# Tuning a nanobody against a Vibrio quinol monooxygenase

A methionine stands out on a helix of the target, a putative quinol monooxygenase from an unclassified Vibrio. Its flexible, nonpolar side chain lies beneath the second binding loop (CDR2) of our starting nanobody, beside a β-strand that offers hydrogen bonds.

Target sequence: MANLTILAKIEAKPGQSEFVKQEVLKLVTPSRQDEGCIEYRLQADNNNDGLFVMFEVWQSSEMLKKHMETEHFQAFVKNTEGKIEPLVVNEMTELA

Starting nanobody: EVQLVESGGGLVQAGGSLRLSCVASGITKGRIQLAWYRQPPGNERDWVATIIFGIPFYADSVKGRFTVSRDNAKNTLYLQMNSLEPEDTATYYCWDQQNGIWGQGTLVTVSS

The predicted pose of the binder on its target:
């Protein structure tokens, strides 16, 4: 069974870049400890200080769903409410 | 090519309920992220709700009143709207995030 590769885009609204950056950074360590997490690596766009991308690899979509139900993920959602554009999640096929 | 068809709009009294549907067809191999937006008369389209891997996300203005859900087998996105208020009057659109495709919309009118 192939792993699930995800690129999740988190885009801060104007004026919120530093706040959102700190909130998404807090998400990294606990998420790496979630069951089924293979990769969880945060990227910042060099030309847009409000744009972050999380590169994720999960054992299955069920494990990703459980991650999104955790207290640390829910806290991220609550704390960034009204400060980010709607989350965008792209499911990817690893080619190399 | 992806096509989105919304339905379920209509005229309803304040305090009432409606259930909207968006049927997606022409989906390729990948999972697409579907969302509800709405456009009040004379205003911009505003995000309403998104569901990602079964986890719902809502705009503040609709939390507790609206419920988004998705039947992946039927490729259908739903929006259950309860406790409707006149300010919920809008054309409701389904949005395909990956392909940048809008449906034609379904009109919801909430009268006082």
């Amino acid at each position: 069974m192939a792993n699930l590769t995800i690129l999740a885009k988190i885009e801060a609204k104007p004026g919120q870049s530093e706040f959102v950056k700190q909130e998404v950074l807090k998400l990294v360590t606990p998420s790496r400890q979630d069951e089924g997490c293979i990769e969880y690596r945060l990227q910042a766009d060099n030309n847009n200080d409000g744009l972050f991308v999380m590169f994720e690899v999960w054992q299955s979509s069920e494990m990703l769903k459980k991650h999104m139900e955790t207290e640390h993920f829910q806290a991220f959602v609550k704390n960034t409410e009204g400060k980010i554009e709607p989350l965008v999640v792209n499911e990817m096929t690893e080619l190399a | 090519e992806v096509q989105l068809v919304e339905s379920g709009g209509g005229l309803v009294q304040a305090g009432g309920s409606l259930r909207l549907s968006c049927v997606a067809s022409g989906i390729t191999k990948g999972r697409i992220q579907l969302a509800w937006y709405r456009q009040p008369p004379g205003n911009e389209r505003d995000w309403v709700a998104t569901i990602i891997f079964g986890i719902p996300f809502y705009a503040d203005s609709v939390k507790g009143r609206f419920t988004v859900s998705r039947d992946n087998a039927k490729n259908t996105l739903y929006l259950q709207m309860n406790s409707l208020e006149p300010e919920d009057t809008a054309t409701y659109y389904c949005w395909d995030q990956q392909n940048g495709i809008w449906g034609q919309g379904t009109l919801v009118t909430v009268s006082s």

Every structure and effect described here is a computer prediction, and no binding has been measured. Residues are numbered sequentially along each chain, not by an antibody scheme.

The methionine is target M68, and binder I52, I55 and F57 all rest on it, with binder F53 against nearby target L64. Along the target strand, binder Q33 and Q98 hydrogen-bond to the backbone, and binder R31 forms a salt bridge with target E91. Each candidate is built from the running best and compared with it, beginning with the starting nanobody.

1. I52W is expected to enhance affinity. In CDR2, the isoleucine touches target M68, L87 and V89; the tryptophan keeps M68 and L87 and exchanges V89 for F73. Its broad ring plausibly covers this nonpolar patch more fully. The whole nanobody also shifts: binder Q33 leaves the strand backbone for target E91, binder Y37 replaces W47 against target P86, and binder E44 pairs with target K13. This candidate becomes the running best.

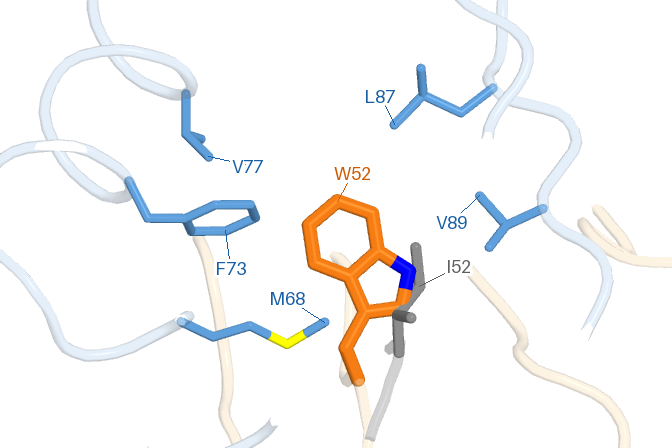
I52W beside target M68, F73, V77, L87 and V89, with the old side chain in gray, the new one in orange and target residues in blue. The close-ups each come from a single predicted structure, whose polar contacts are dashed; the text goes by what most predictions agree on, which may be fewer bonds.

2. With F53Q, predicted affinity falls sharply. The CDR2 phenylalanine lies against target L64, K65, M68 and E91. Glutamine still meets L64 and M68 and even hydrogen-bonds to E91, but that bond apparently does not repay placing a polar amide on a largely nonpolar surface. F53 stays.

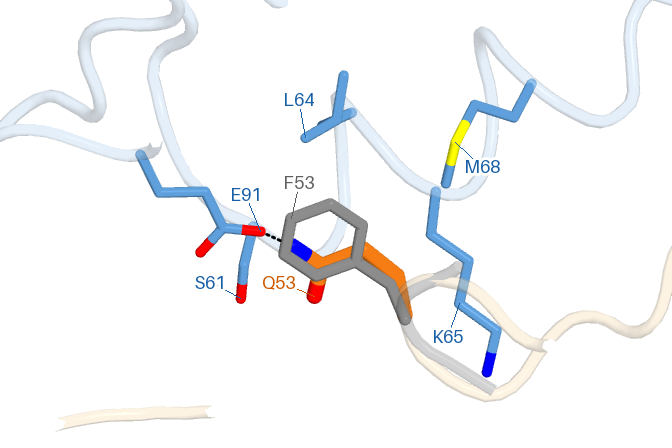
F53Q with target S61, L64, K65, M68 and E91.

3. W52I+F57A+Y58R is expected to reduce affinity greatly. No reliable bound arrangement emerges, so there are no new contacts to read. The candidate strips away the rings that cover target M68 and F73, a likely cause, and adds a charge where binder Y58 only grazes target E81. These effects cannot be separated.

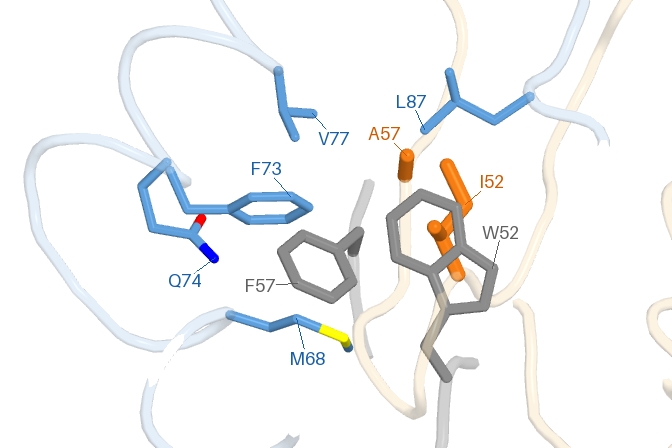
W52I and F57A near target M68, F73, Q74, V77 and L87.

4. Q98N, in CDR3, lowers the expected affinity. The glutamine's backbone hydrogen-bonds to target N90, whereas the asparagine merely brushes target V88, V89 and N90. Shortening a side chain need not break a backbone bond, so the effect may be indirect, through how the loop sits. Q98 is retained.

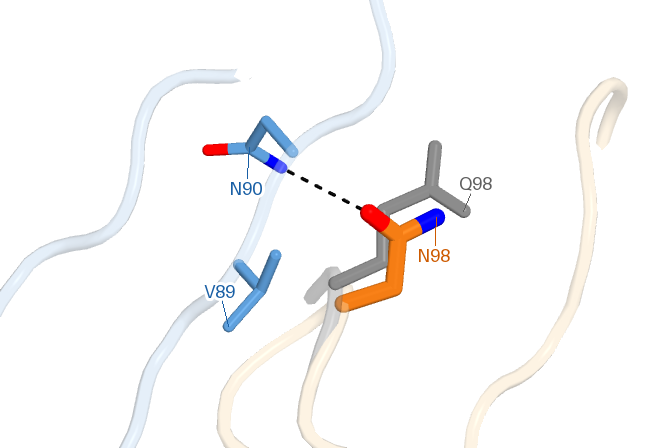
Q98N next to target V89 and N90.

5. For R31Y+F53H+F57S, the prediction is a large loss of affinity, with no dependable pose. Binder R31 in CDR1 can no longer form its salt bridge to target E91, and the phenylalanines flanking target M68 give way to more polar residues. Losing that nonpolar cover is a reasonable suspect, though no single substitution can be blamed.

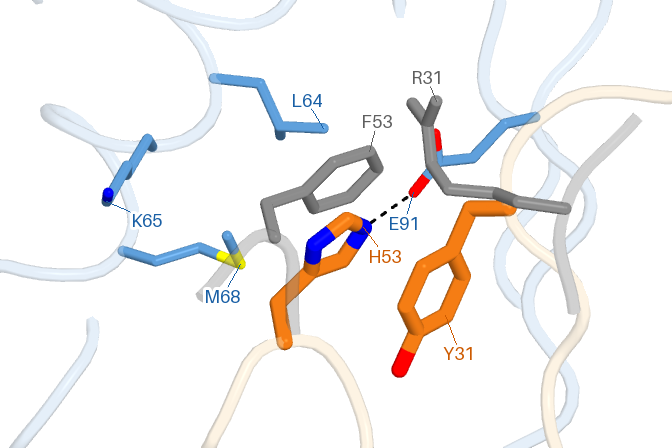
F53H and R31Y with target L64, K65, M68 and E91.

6. F57S+Y58R is also expected to weaken binding severely, and the complex is again too uncertain to interpret. In the running best, binder F57 spans target M68, F73, Q74 and V77, which a small, polar serine could hardly do. Y58 makes little contact, but the incoming arginine may share responsibility.

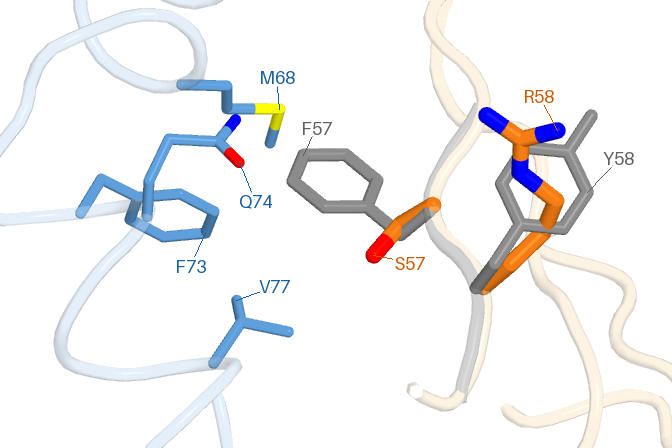
F57S and Y58R, overlaid on the earlier design's pose, with target M68, F73, Q74 and V77.

7. R31M leaves predicted affinity essentially unchanged. The salt bridge with target E91 disappears, and the methionine only skims that residue. This suggests that the charge pair contributes little, as is common when water competes for both partners. The running best keeps R31.

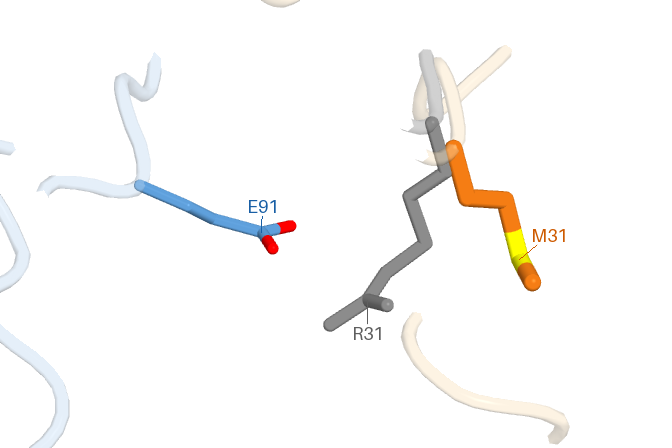
R31M beside target E91.

8. F57W is expected to reduce affinity. Tryptophan touches the same target residues as phenylalanine: M68, F73, Q74 and V77. The contacts therefore do not explain the loss, although the larger ring may fit less comfortably. Enlarging a side chain helps at position 52 but not here, so F57 remains.

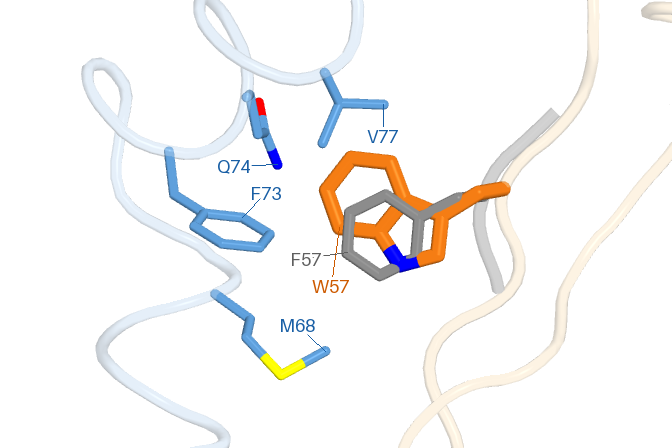
F57W against target M68, F73, Q74 and V77.

9. R31Y+F57Y brings a steep drop in computed affinity. Binder Y57 keeps the phenylalanine's partners and adds a hydrogen bond to the backbone of target M68. Meanwhile binder Y31 finds no lasting contact, and both the salt bridge and binder Q33's bond to target E91 vanish. Since candidate 7 tolerates losing the salt bridge, the cost may lie in accommodating either tyrosine.

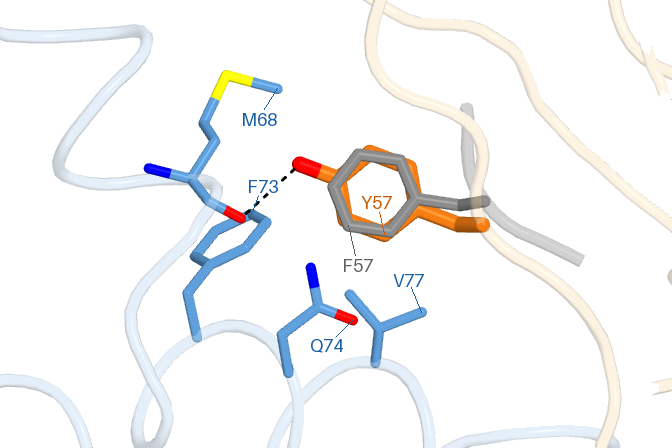
F57Y with target M68, F73, Q74 and V77.

10. W52M is expected to have about the same affinity as the running best. Methionine holds on to target M68 and F73 but not L87, while binder Q33 loses target E91 and binder F53 loses target K65. A long, flexible nonpolar chain seems able to stand in for the ring. With no clear gain, W52 is kept.

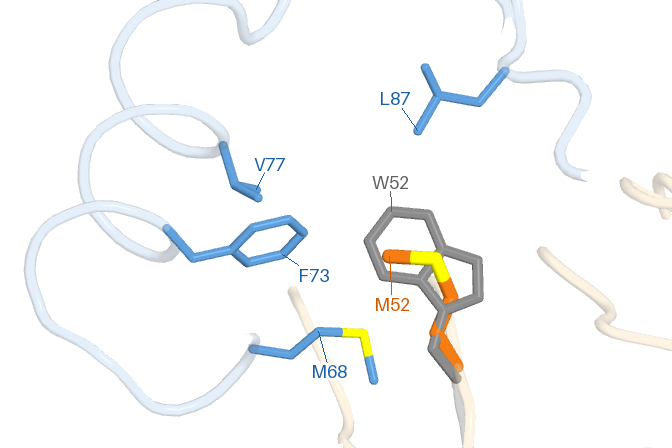
W52M near target M68, F73, V77 and L87.

11. Combining W52Y+F57H+Y58I cuts predicted affinity heavily. Binder Y52 reaches only target M68, H57 only target F73, and I58 gives up the faint contact with target E81. Positions 52 and 57 still carry rings, but these are more polar and cover less of the helix, which probably accounts for much of the loss.

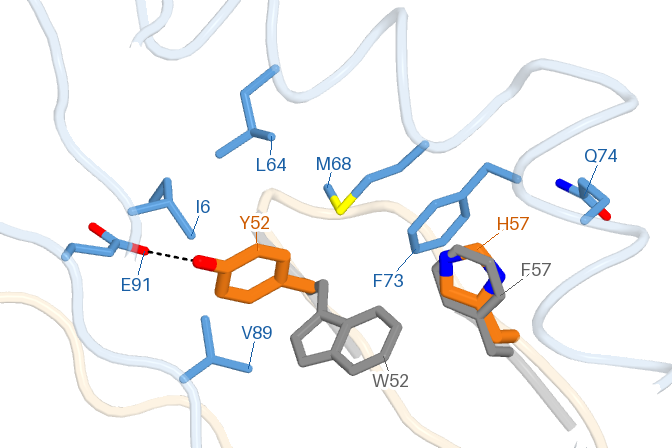
F57H and W52Y among target I6, L64, M68, F73, Q74, V89 and E91.

12. I55F+Q98G is expected to bind far more weakly, and it yields no trustworthy pose. Binder I55 normally sits on target K65 and E69, while Q98 bonds to target N90. A ring might crowd the helix, or glycine might loosen CDR3, but this candidate cannot tell us which.

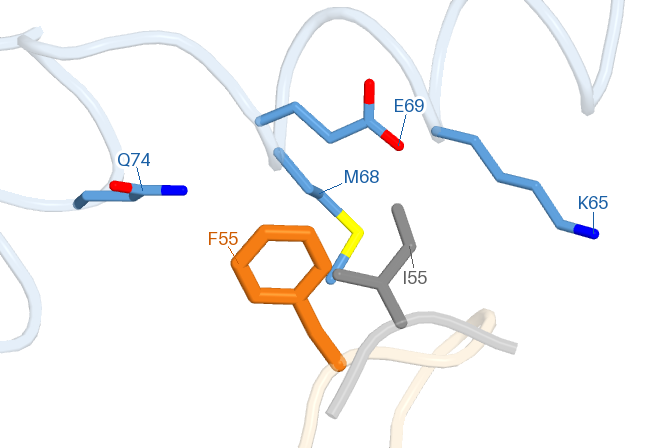
I55F with target K65, M68, E69 and Q74.

13. W52V causes a large decline in expected affinity. Valine touches target M68 and V89 but loses F73 and L87. The nanobody slides back toward its starting arrangement: binder Q33 returns to the strand backbone, binder W47 returns to target P86, and the salt bridge to target K13 breaks. Tryptophan and methionine both outdo the shorter, branched isoleucine and valine, suggesting that position 52 needs reach as well as hydrophobicity.

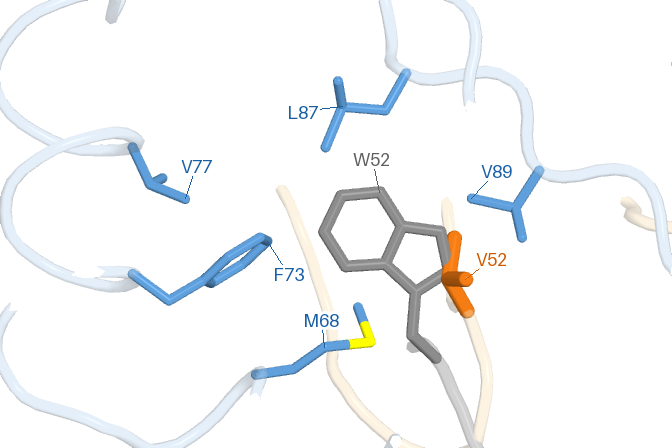
W52V beside target M68, F73, V77, L87 and V89.

14. F53L+P56K is expected to enhance affinity. Leucine keeps target L64 and M68 while releasing K65 and E91; unlike the glutamine of candidate 2, it leaves this contact nonpolar. Binder W52 trades target F73 for a hydrogen bond to E91, and binder W95 and Q97 gain contacts with target V88 and L87, respectively. Neither residue at position 56 touches the target steadily, but replacing proline could alter the loop, so the credit stays with the pair. Both enter the running best.

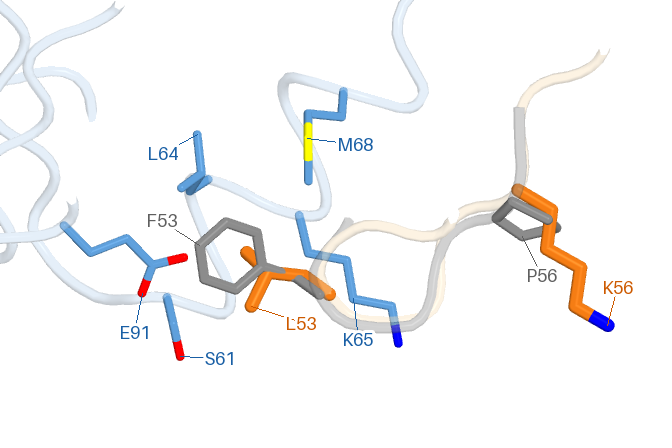
F53L and P56K with target S61, L64, K65, M68 and E91.

15. With R31D+Y58F+Q97W, predicted affinity rises. Binder D31 and F58 make no persistent target contact, giving up the salt bridge to E91 and the light touch on E81. In CDR3, W97 preserves the backbone-to-backbone hydrogen bond with target V89 and rests on that residue, though it loses the glutamine's contacts with L87 and V88. Elsewhere, binder W52 gains target L64 and binder L53 gains target K65, while binder W95 leaves target V88. A snugger CDR2 may help, but the contacts single out no substitution. All three are carried forward.

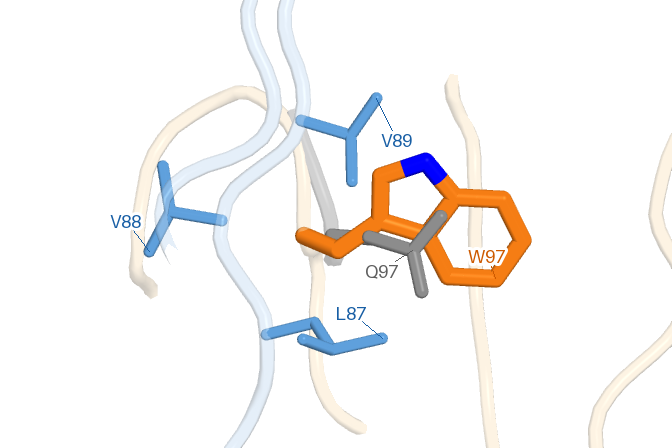
Q97W along target L87, V88 and V89.

16. A59F+W97Y is expected to reduce affinity substantially. Binder F59 leans on target E81, which alanine scarcely reaches, and Y97 keeps the backbone bond while its packing moves from target V89 to L87. Binder D46 gains a salt bridge with target K13, but binder Q33, W52 and L53 lose target E91, L64 and S61, respectively. The new contacts appear to come at the expense of the central fit.

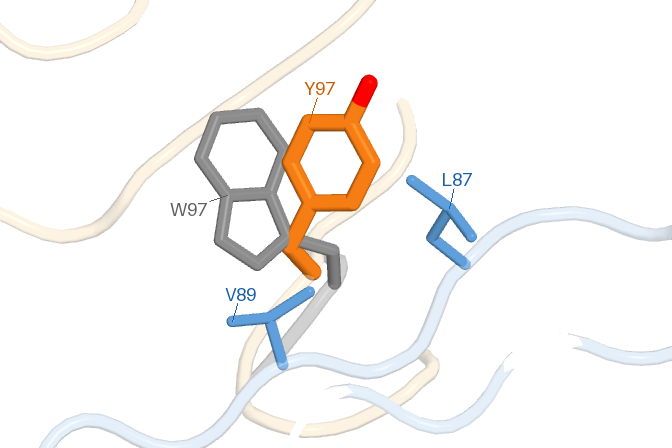
W97Y next to target L87 and V89.

17. Modelled affinity is much lower for W52V+L53M+Q98W. The nanobody repositions, leaving V52 only glancing off target M68, F73 and Q74. Binder M53 moves from target S61 and L64 toward E69, and W98 swaps the bond to target N90 for packing on I6, M68 and V89. New polar contacts form, including a salt bridge from binder D31 to target K65, but those to target E91 and K13 are lost. Candidate 13 suggests that the valine alone could explain much of the decline.

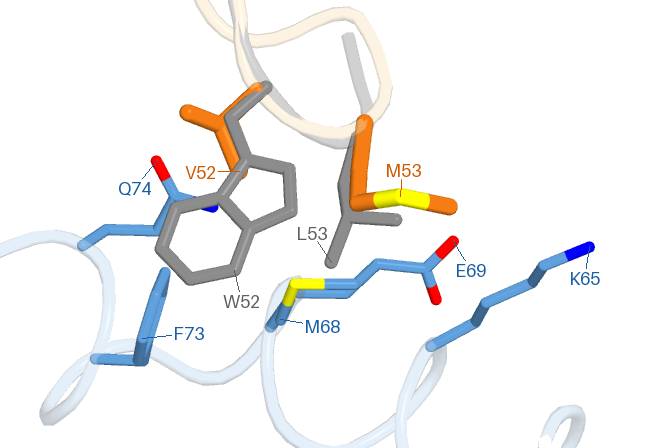
L53M and W52V, with the old binder overlaid on the new pose, near target K65, M68, E69, F73 and Q74.

18. I55K is expected to lower affinity drastically. Isoleucine lies across target K65, M68 and E69. Lysine keeps M68 and E69 but forms no salt bridge with the glutamate, and binder Q33 loses its bond to target E91. The nonpolar stems of these helix residues probably suit isoleucine better, and target K65 may repel the added charge. I55 stays.

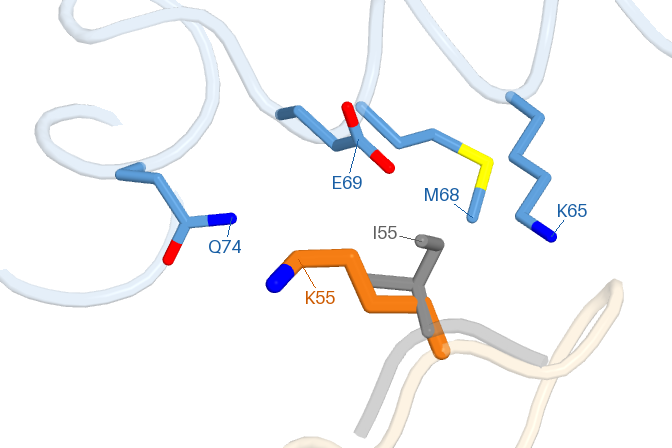
I55K against target K65, M68, E69 and Q74.

19. W52I+W97Q leads to a major fall in predicted affinity, with no credible pose. Restoring these starting residues removes the tryptophan that meets target L64, M68, V89 and E91, along with the one on the strand at V89. The result agrees with the value of W52 seen earlier, but it does not isolate W97's contribution.

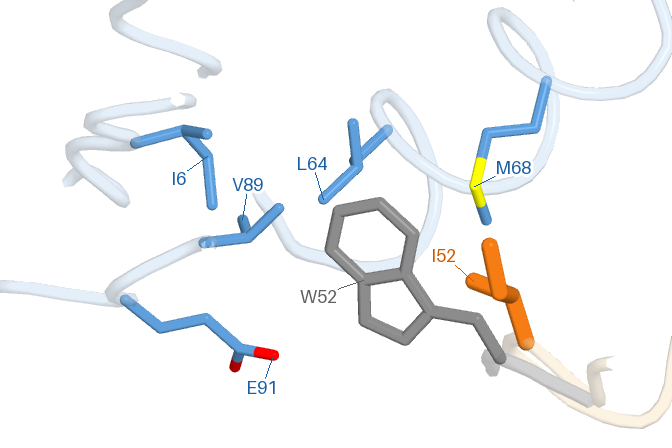
W52I, overlaid on the earlier design's pose, with target I6, L64, M68, V89 and E91.

The best design overall is candidate 15, which carries R31D+I52W+F53L+P56K+Y58F+Q97W. Its interface is modelled with confidence, and it is expected to bind far more tightly than the starting nanobody.

Final nanobody: EVQLVESGGGLVQAGGSLRLSCVASGITKGDIQLAWYRQPPGNERDWVATIWLGIKFFADSVKGRFTVSRDNAKNTLYLQMNSLEPEDTATYYCWDWQNGIWGQGTLVTVSS

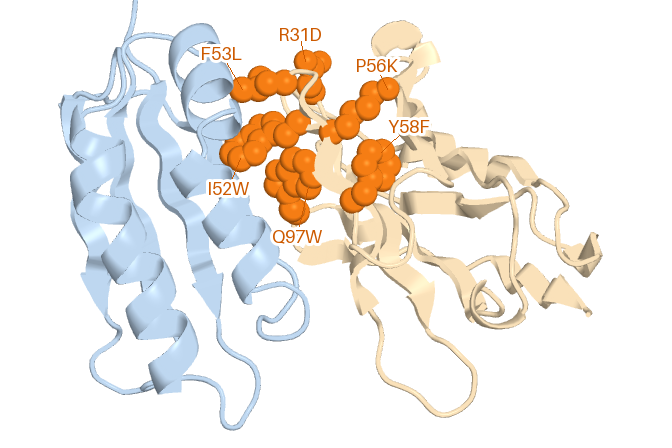
The final complex, with the target in pale blue, the binder in pale orange and side chains that differ from the start as orange spheres.

For this target, the predictions favor close nonpolar cover around its M68, supplied by CDR2. Binder position 52 does best with a long side chain, tryptophan or methionine. Position 53 suits a nonpolar residue such as leucine against target L64, position 55 suits isoleucine across the helix, and position 57 favors phenylalanine beside target F73 and V77.

Along the target strand, the favored design uses the backbones of binder W97 and Q98 to bond with target V89 and N90, while binder Q33 and W52 bond with target E91. Binder Y37, W95 and W102 surround target P86, and binder E44 pairs with target K13, although none of these four positions is varied here. The salt bridge from position 31 appears dispensable.

The predictions argue against short, branched residues at 52, glutamine at 53, lysine at 55, a larger ring at 57 and asparagine at 98. Small or polar residues at 57 also fare badly, though they appear only in combinations. Above all, avoid trading the nonpolar fit around target M68 for an extra hydrogen bond or charge pair.